# Minibinder against a bacterial DUF2155 domain-containing protein

Target sequence: MVHQVISVSFLASVLSACQERTEKPHDKLQPSTSHRTTKEKTVIVPPDVIRRWKAVRIAVIDKTRGTENIYVVPIGATFPVPSSALSITVEAFLPAFTMEGATITTSSNELVNPGAKVRISEHGSTVFQGWLFSKFPNTHAVTNPKYGFSLIGVVPASR

Starting binder, the first reference: MNISYIYEAPNLTEEEAEEIAKEALSEFGLDELIEEAKEKIKEAKDKGLVVFEAEKVEDGNIYSVLIMVQPDKKNDSIDFLLQIFRSEEEEEQ

Predicted structure:
């Protein structure tokens, strides 16, 4: 029996006095953390994207029951999933996900590579924090034994 | 129980991106994916945005891997996103 309590924080703050951008600071190495140096990108959502898109459609698959339900989750909102202990927060939506140096943003307002940054909690504890991509639904969005999550659409703000 | 690992970095060389992918995959016991991931990373310089996806079920664990790589020709470097998610079977506690 293994007593494991794993609290995972995505944002390990590495505010070191070293401002060199070439390699890692020389702290004592940990056997499993040689890649601890993290260079985070900033998500920028242009105002015209915010004006055009109001919500995303997320499919929630209940693997125990073998059912699928589709929920409309407003961008920026936390949505409690009915009949479950789950909640989904959609932090950002980018219609054409692209990376530009230290920035994650969108290359256009067309649905070229739709991506949503989400946080999913179960009983108030985060069980997933990351990006869902509608064109890459199978391998990065869901590894929960009870539930699957997929970004399957987006809802425009007009009509 | 559930572990999410996200690594996002600009200004990587191809070799740095490959090493980061190798280290992350090894940390999760996914060594068999390393060569495929490295091959995909190498493609980015010629193909633009490339994506490596994998899912694996092993010993009651479900793994989801996404590596998204995009060339930055201005800086002769790579923009890199890696997500690894592991879900363990629920323990009786």
């Amino acid at each position: 029996m293994v007593h494991q309590v794993i609290s995972v924080s995505f944002l390990a703050s590495v505010l070191s006095a070293c401002q060199e951008r070439t390699e890692k600071p020389h702290d004592k190495l940990q056997p499993s953390t040689s890649h601890r140096t993290t260079k985070e990108k900033t998500v920028i959502v242009p105002p015209d994207v915010i004006r055009r898109w109001k919500a995303v459609r997320i499919a929630v698959i209940d693997k125990t029951r073998g059912t699928e339900n589709i929920y409309v989750v407003p961008i920026g909102a936390t949505f409690p999933v009915p009949s479950s202990a789950l909640s989904i927060t959609v932090e950002a939506f980018l219609p054409a996900f692209t990376m530009e140096g230290a920035t994650i943003t969108t290359s256009s307002n067309e649905l070229v590579n739709p991506g949503a940054k989400v946080r999913i909690s179960e009983h108030g504890s985060t069980v997933f924090q990351g990006w869902l991509f509608s064109k890459f639904p199978n391998t990065h969005a869901v590894t929960n034994p009870k539930y699957g999550f997929s970004l399957i659409g987006v809802v425009p703000a007009s009509r | 129980m559930n572990i999410s690992y996200i690594y996002e970095a600009p200004n990587l060389t191809e070799e740095e991106a490959e090493e980061i992918a190798k280290e992350a995959l090894s940390e999760f016991g996914l060594d068999e994916l390393i060569e495929e991931a490295k091959e995909k990373i190498k493609e980015a310089k010629d193909k633009g945005l490339v994506v490596f996806e994998a899912e694996k079920v092993e010993d009651g664990n479900i793994y989801s891997v996404l590596i998204m790589v995009q060339p930055d020709k201005k800086n002769d470097s790579i923009d890199f996103l890696l997500q690894i998610f592991r879900s363990e079977e629920e323990e009786e506690q």

All structures and outcomes here are computed, not measured, so an experiment could well show different binding.

## Binder strand 1 and the target's K39–K41 stretch

Round 1 made four changes to the binder: E8→H on strand 1, E23→S on helix 1, E53→R on strand 2 and F80→L on strand 4. Together they were predicted to improve binding greatly, and the result became the reference. E8 had hydrogen-bonded to the backbone of the target's K41. H8 instead hydrogen-bonded to the backbone of G101 and packed against K39, M99, A102 and I104. R53 kept E53's contact with F136 and added a hydrogen bond to N138. S23 gained a contact with C18, while L80, like F80 before it, touched M99 only lightly. The longer, positively charged R53 may have helped, but the four changes cannot be separated.

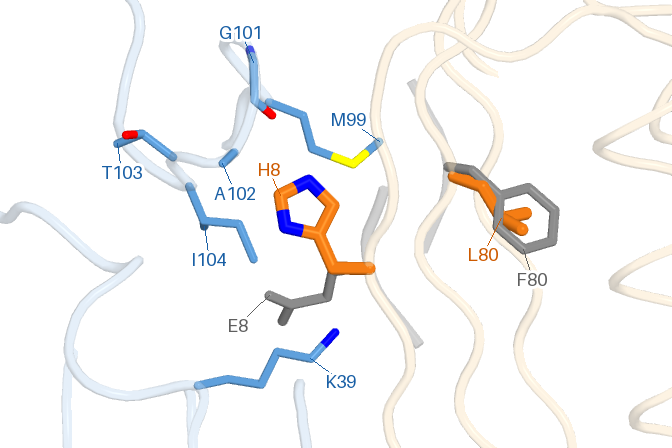
E8→H and F80→L, with the old side chains in gray, the new ones in orange and target residues K39, M99, G101, A102, T103 and I104 in blue. The close-ups each come from a single predicted structure, whose polar contacts are dashed; the text follows the consensus of the predictions, so the two can differ.

Round 2 changed H8→E, restoring the original residue, and E55→K on strand 2. The modelled interface deteriorated badly, and the reference stayed. E8 kept only a contact with K41, losing the G101 backbone bond. E55 had hydrogen-bonded to the target's H140 and packed on H140 and V142; K55 held nothing steadily. A salt bridge returned between the binder's D79 and K41, but it evidently did not compensate. Reversing the charge at position 55 probably cost the H140 bond.

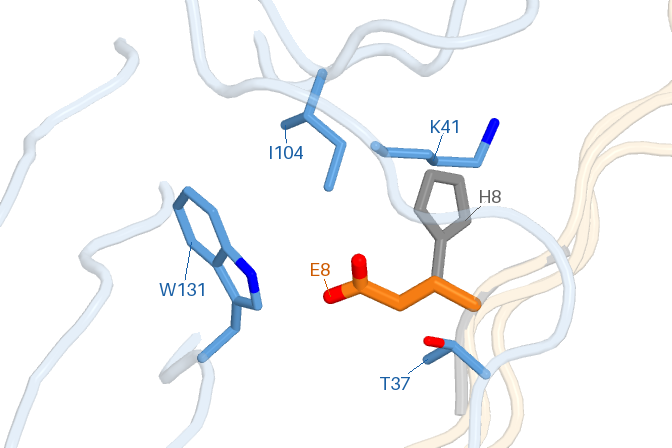
H8→E beside target residues T37, K41, I104 and W131.

Round 3 combined N2→V in the N-terminal loop, Y7→F on strand 1, P10→H in the loop after it and E27→H on helix 1. This set was predicted to bind far more weakly, so it was dropped. V2 still packed on the target's V127, H10 gained a hydrogen bond to the backbone of G101, and H27 found A12. Against that, F7 lost Y7's light touch on K39, and the binder's Q70 no longer packed on M99. These modest losses do not explain so large a drop.

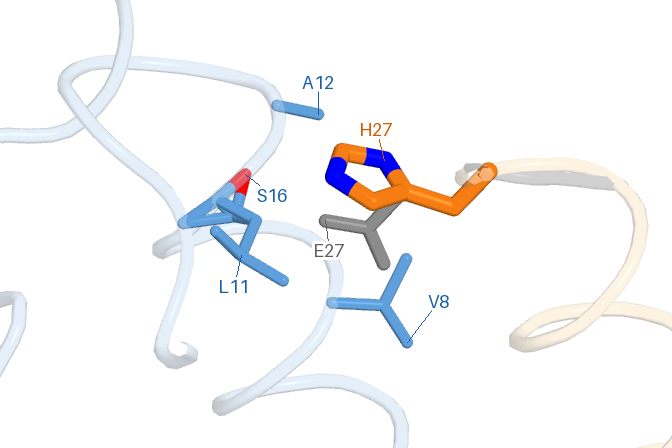
E27→H beside target residues V8, L11, A12 and S16.

Round 4 tried H8→Y and R53→A. It was predicted to impair binding severely, and the reference was kept. Y8 preserved the hydrogen bond to the G101 backbone and contacts with M99 and I104, but gave up K39 and A102 for K41. A53 touched T139 and lost R53's packing on F136, P137 and N138 along with its bond to N138. Alanine is probably too short to do arginine's work there, though the share owed to Y8 is unknown.

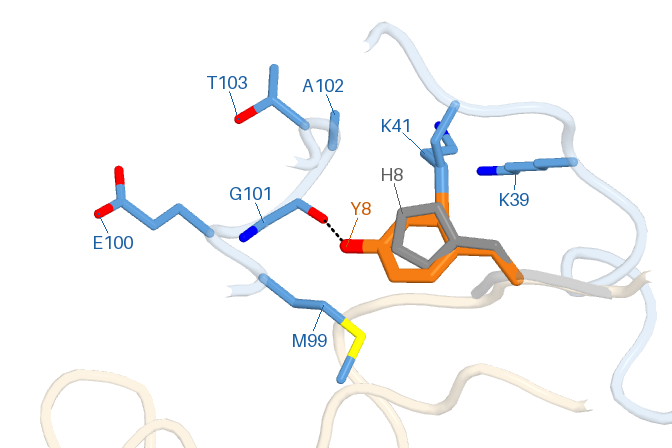
H8→Y beside target residues K39, K41, M99, E100, G101, A102 and T103.

## Strand 1, strand 4 and the loop around H140

Round 5 brought Y5→F on strand 1, S23→T on helix 1, E55→D on strand 2 and D79→Y on strand 4. Predicted binding was far weaker, and the reference stood. In the reference, E55 bonded to the target's H140, D79 packed on M99, S23 packed on C18, and Y5 had no steady contact. The model could not place the changed binder reliably, so its new contacts cannot be read and no cause can be assigned.

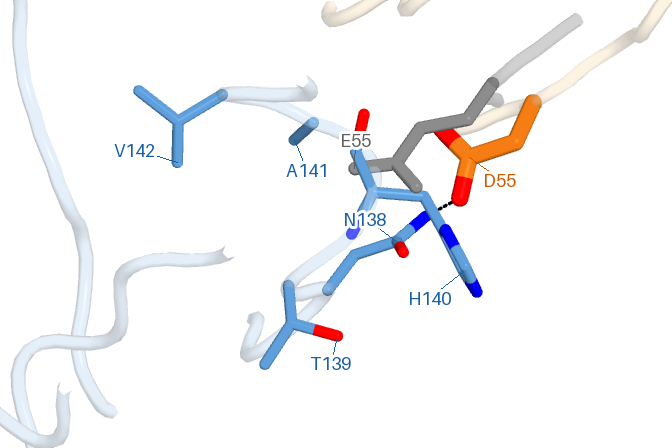
E55→D beside target residues N138, T139, H140, A141 and V142.

Round 6 paired N2→S with H8→Q. The modelled interface became much worse, leaving the reference in place. S2 exchanged N2's packing on V127 for a hydrogen bond to the backbone of T143. Q8 packed only on K41, without H8's bond to the G101 backbone or its wider contacts. The binder's S4 also lost its bond to the Q129 backbone. Glutamine is polar but lacks histidine's ring, which may be why it covered less of this surface.

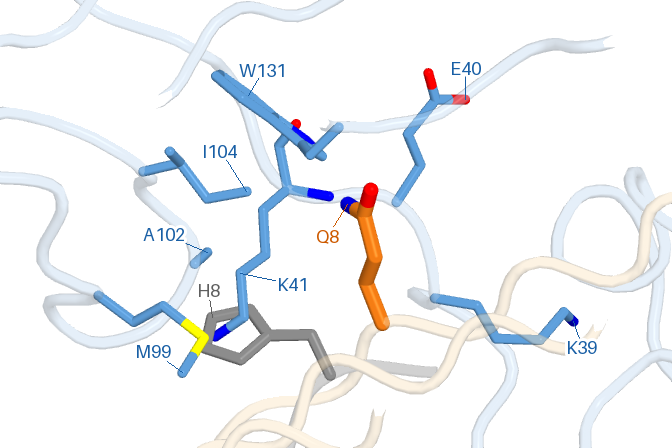
H8→Q beside target residues K39, E40, K41, M99, A102, I104 and W131.

Round 7 made I6→A on strand 1 and L80→F on strand 4. It was predicted to bind far more weakly, and the reference did not move. I6 had packed on the target's T37, while L80 had only brushed M99. Again no dependable pose emerged. Shrinking I6 removes greasy surface, a possible factor, but the contacts cannot confirm it.

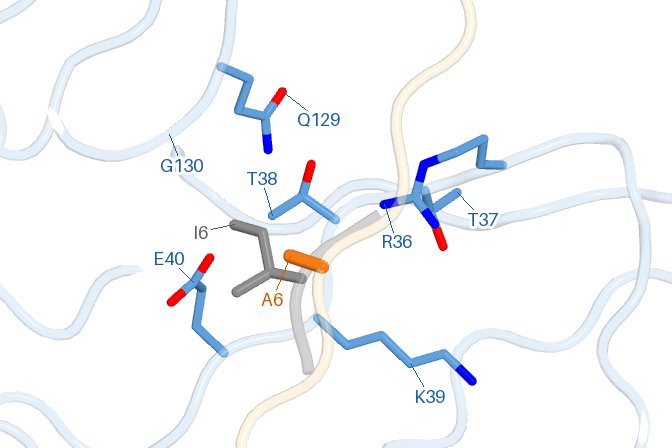
I6→A beside target residues R36, T37, T38, K39, E40, Q129 and G130.

Round 8 replaced two acids with their amides: E55→N on strand 2 and D79→N on strand 4. The pair was predicted to bind more tightly and became the new reference. N55 still packed on H140 and exchanged E55's bond there for one to T143, giving up V142. N79 kept D79's packing on M99 and added a hydrogen bond to its backbone. The binder's S64 also bonded to the H140 backbone. Amides can hydrogen-bond without carrying a charge, which may suit both sites, though neither change was tested alone.

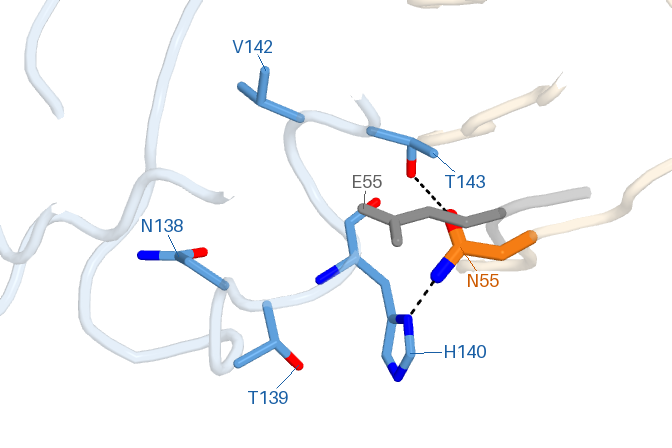
E55→N beside target residues N138, T139, H140, V142 and T143.

## Strands 2 and 3 against F136 and M99

Round 9 changed R53→I on strand 2 and Q70→L on strand 3. Binding was predicted to be far weaker, so the reference remained. I53 packed on F136 and T139 but lost R53's bond to the backbone of P137. L70 still packed on T98 and M99, yet Q70's hydrogen bonds to T98 and to the M99 backbone were gone. Leucine's side chain cannot form them, a likely part of the loss, and the whole pose differed.

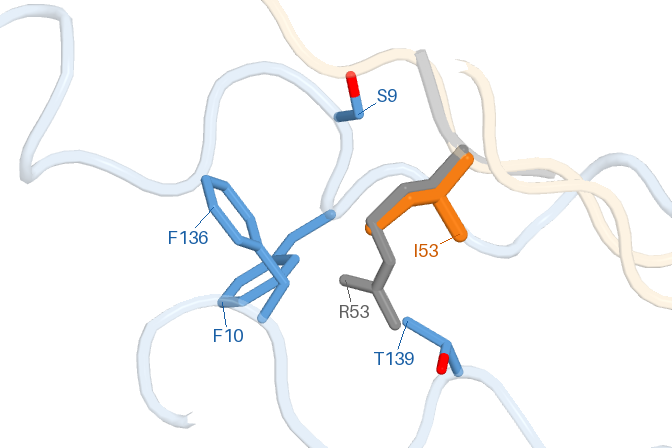
R53→I beside target residues S9, F10, F136 and T139.

Round 10 joined N2→T, S23→I, R53→F and, in the C-terminal loop, E91→V. The modelled interface deteriorated sharply, and the reference was retained. T2 lost N2's packing on V127 and the bond its backbone had made to H35. I23 lost S23's bond to the L29 backbone. F53 left F136 and P137 for T139 and V142, while position 91 had no steady contact either way. Swapping polar side chains for greasy ones at 23 and 53 probably cost hydrogen bonds.

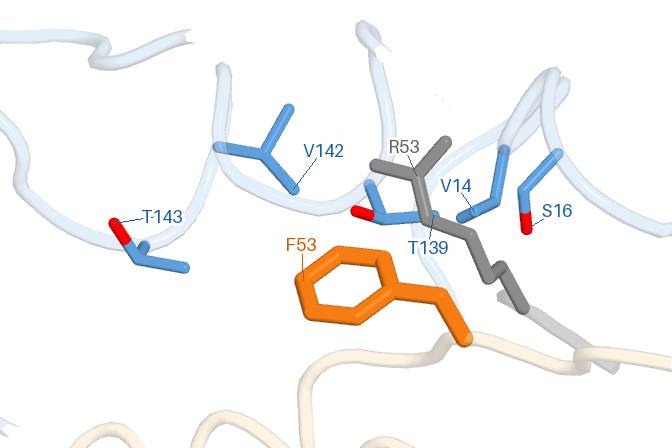
R53→F beside target residues V14, S16, T139, V142 and T143.

## Strand 1 against Q129 and the basic loop

Round 11 tried S4→L on strand 1 and E88→D at the end of strand 4. It was predicted to impair binding severely, and the reference held. L4 still packed on the target's Q129 but lost S4's hydrogen bond to its backbone. D88 lost a faint touch on P145, and contacts by N55 and S64 with H140 disappeared. Leucine is larger and cannot make serine's bond, the likeliest local reason.

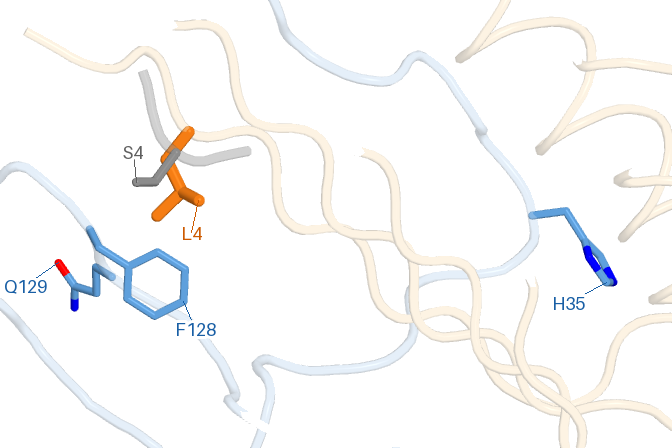
S4→L beside target residues H35, F128 and Q129.

Round 12 returned to the same site with S4→T, plus E89→L in the C-terminal loop. Predicted binding was weaker, and the reference was unchanged. T4 only grazed H35 and Q129, without S4's backbone bond; L89 touched P145 as lightly as E89 had. Since threonine keeps a hydroxyl, its extra bulk may be what disturbed the site.

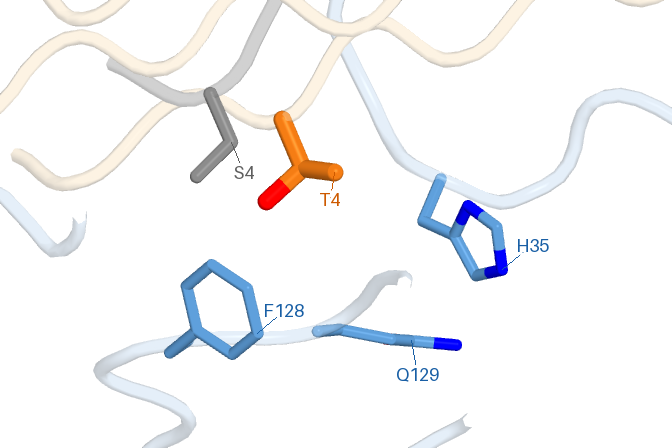
S4→T beside target residues H35, F128 and Q129.

Round 13 made neighbouring changes on strand 1, I6→V and Y7→E. The modelled interface improved, and this design became the reference. V6 replaced I6's packing on G130 with light touches on T37, K39, Q129 and G130. Y7 had packed on P25 and K28; E7 formed salt bridges with the target's R36 and K39. Opposite charges offer a natural explanation, although V6 came along too.

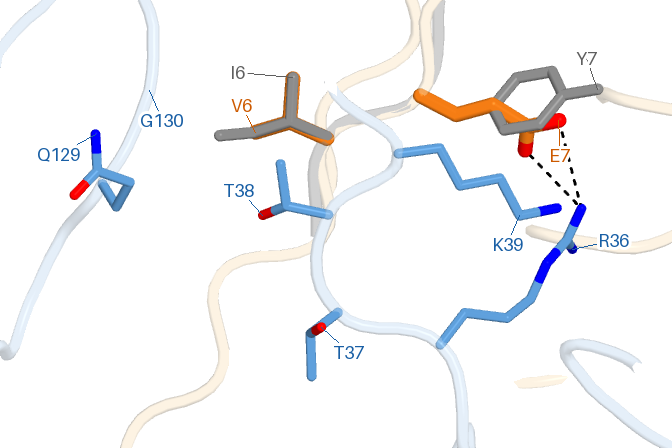
I6→V and Y7→E beside target residues R36, T37, T38, K39, Q129 and G130.

## From G101 to the outer edges

Round 14 changed H8→Y on strand 1, E27→Y on helix 1, L66→M on strand 3 and E90→I in the C-terminal loop. The set was predicted to bind more weakly and was not adopted. Y8 kept the G101 backbone bond but lost contacts with K41 and T103. Y27 gained L29, M66 still packed on F133, and I90 lost a slight touch on P145. Elsewhere, Q70 lost T98. With gains and losses mixed, the contacts give no clear reason.

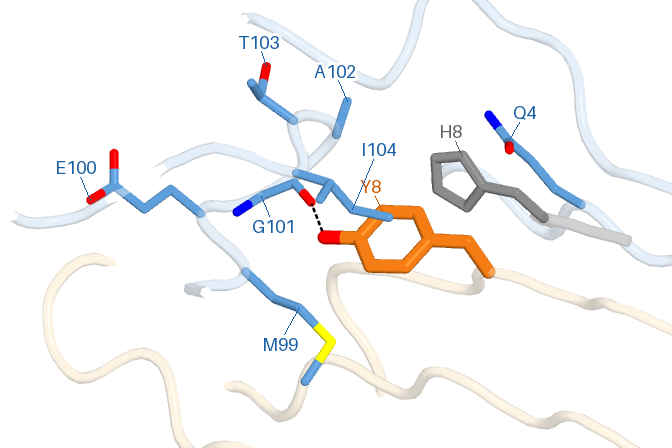
H8→Y beside target residues Q4, M99, E100, G101, A102, T103 and I104.

Round 15 combined I62→K on strand 3 with L80→F on strand 4. It was predicted to impair binding, and the reference stayed. I62 had packed on P145; K62 packed on T143 but lay near the target's K63. F80 brushed M99 just as L80 had. Repulsion between the two lysines may have contributed.

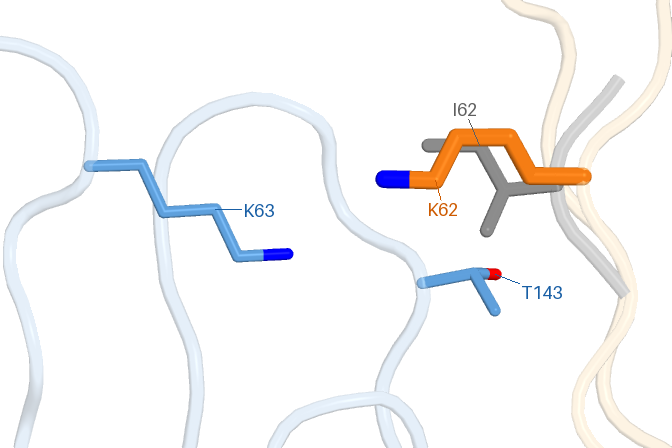
I62→K beside target residues K63 and T143.

Round 16 made I3→V on strand 1 and S23→T on helix 1. Predicted binding was essentially unchanged, and the reference was kept. V3 lightly touched Q30 where I3 had touched T33, and position 23 had no steady contact before or after. Such small changes at the margin plausibly matter little.

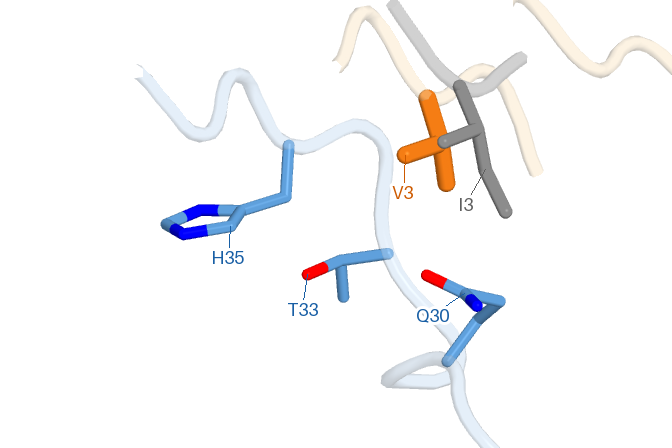
I3→V beside target residues Q30, T33 and H35.

## The best design and what this target wants

The best design overall came from round 13 and was predicted to bind far more tightly than the starting binder.

Final binder: MNISYVEHAPNLTEEEAEEIAKSALSEFGLDELIEEAKEKIKEAKDKGLVVFRANKVEDGNIYSVLIMVQPDKKNDSINLLLQIFRSEEEEEQ

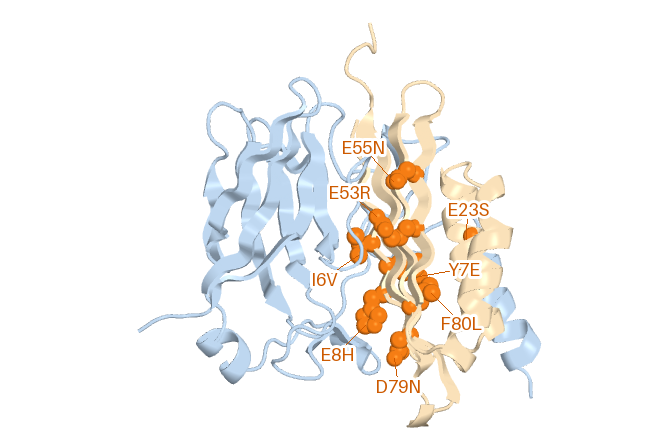
The whole final complex, with the target in pale blue, the binder in pale orange and side chains that differ from the start as orange spheres.

The predictions favor a binder whose strand 1 meets the target's basic loop with mixed chemistry: small, polar S4 at the Q129 backbone, acidic E7 facing R36 and K39, and H8 against M99–I104. Glutamate, glutamine and tyrosine at position 8 all appeared in weaker designs, always with other changes. N2 likewise outlasted valine, serine and threonine, never tested alone.

On strands 3 and 4, the predictions favor polar Q70 and N79 at M99, with greasy L66, M68 and L81 around F97 and F133. On strand 2, they favor N55 near H140 and long, polar R53 at F136; alanine, isoleucine and phenylalanine at 53 all came in weaker combinations. L80 is best left alone, since both returns to phenylalanine accompanied losses.

The things to avoid are bulk at position 4, a greasy residue at 70, and positive charge at 55 or 62. These remain cautions, because every round changed more than one residue.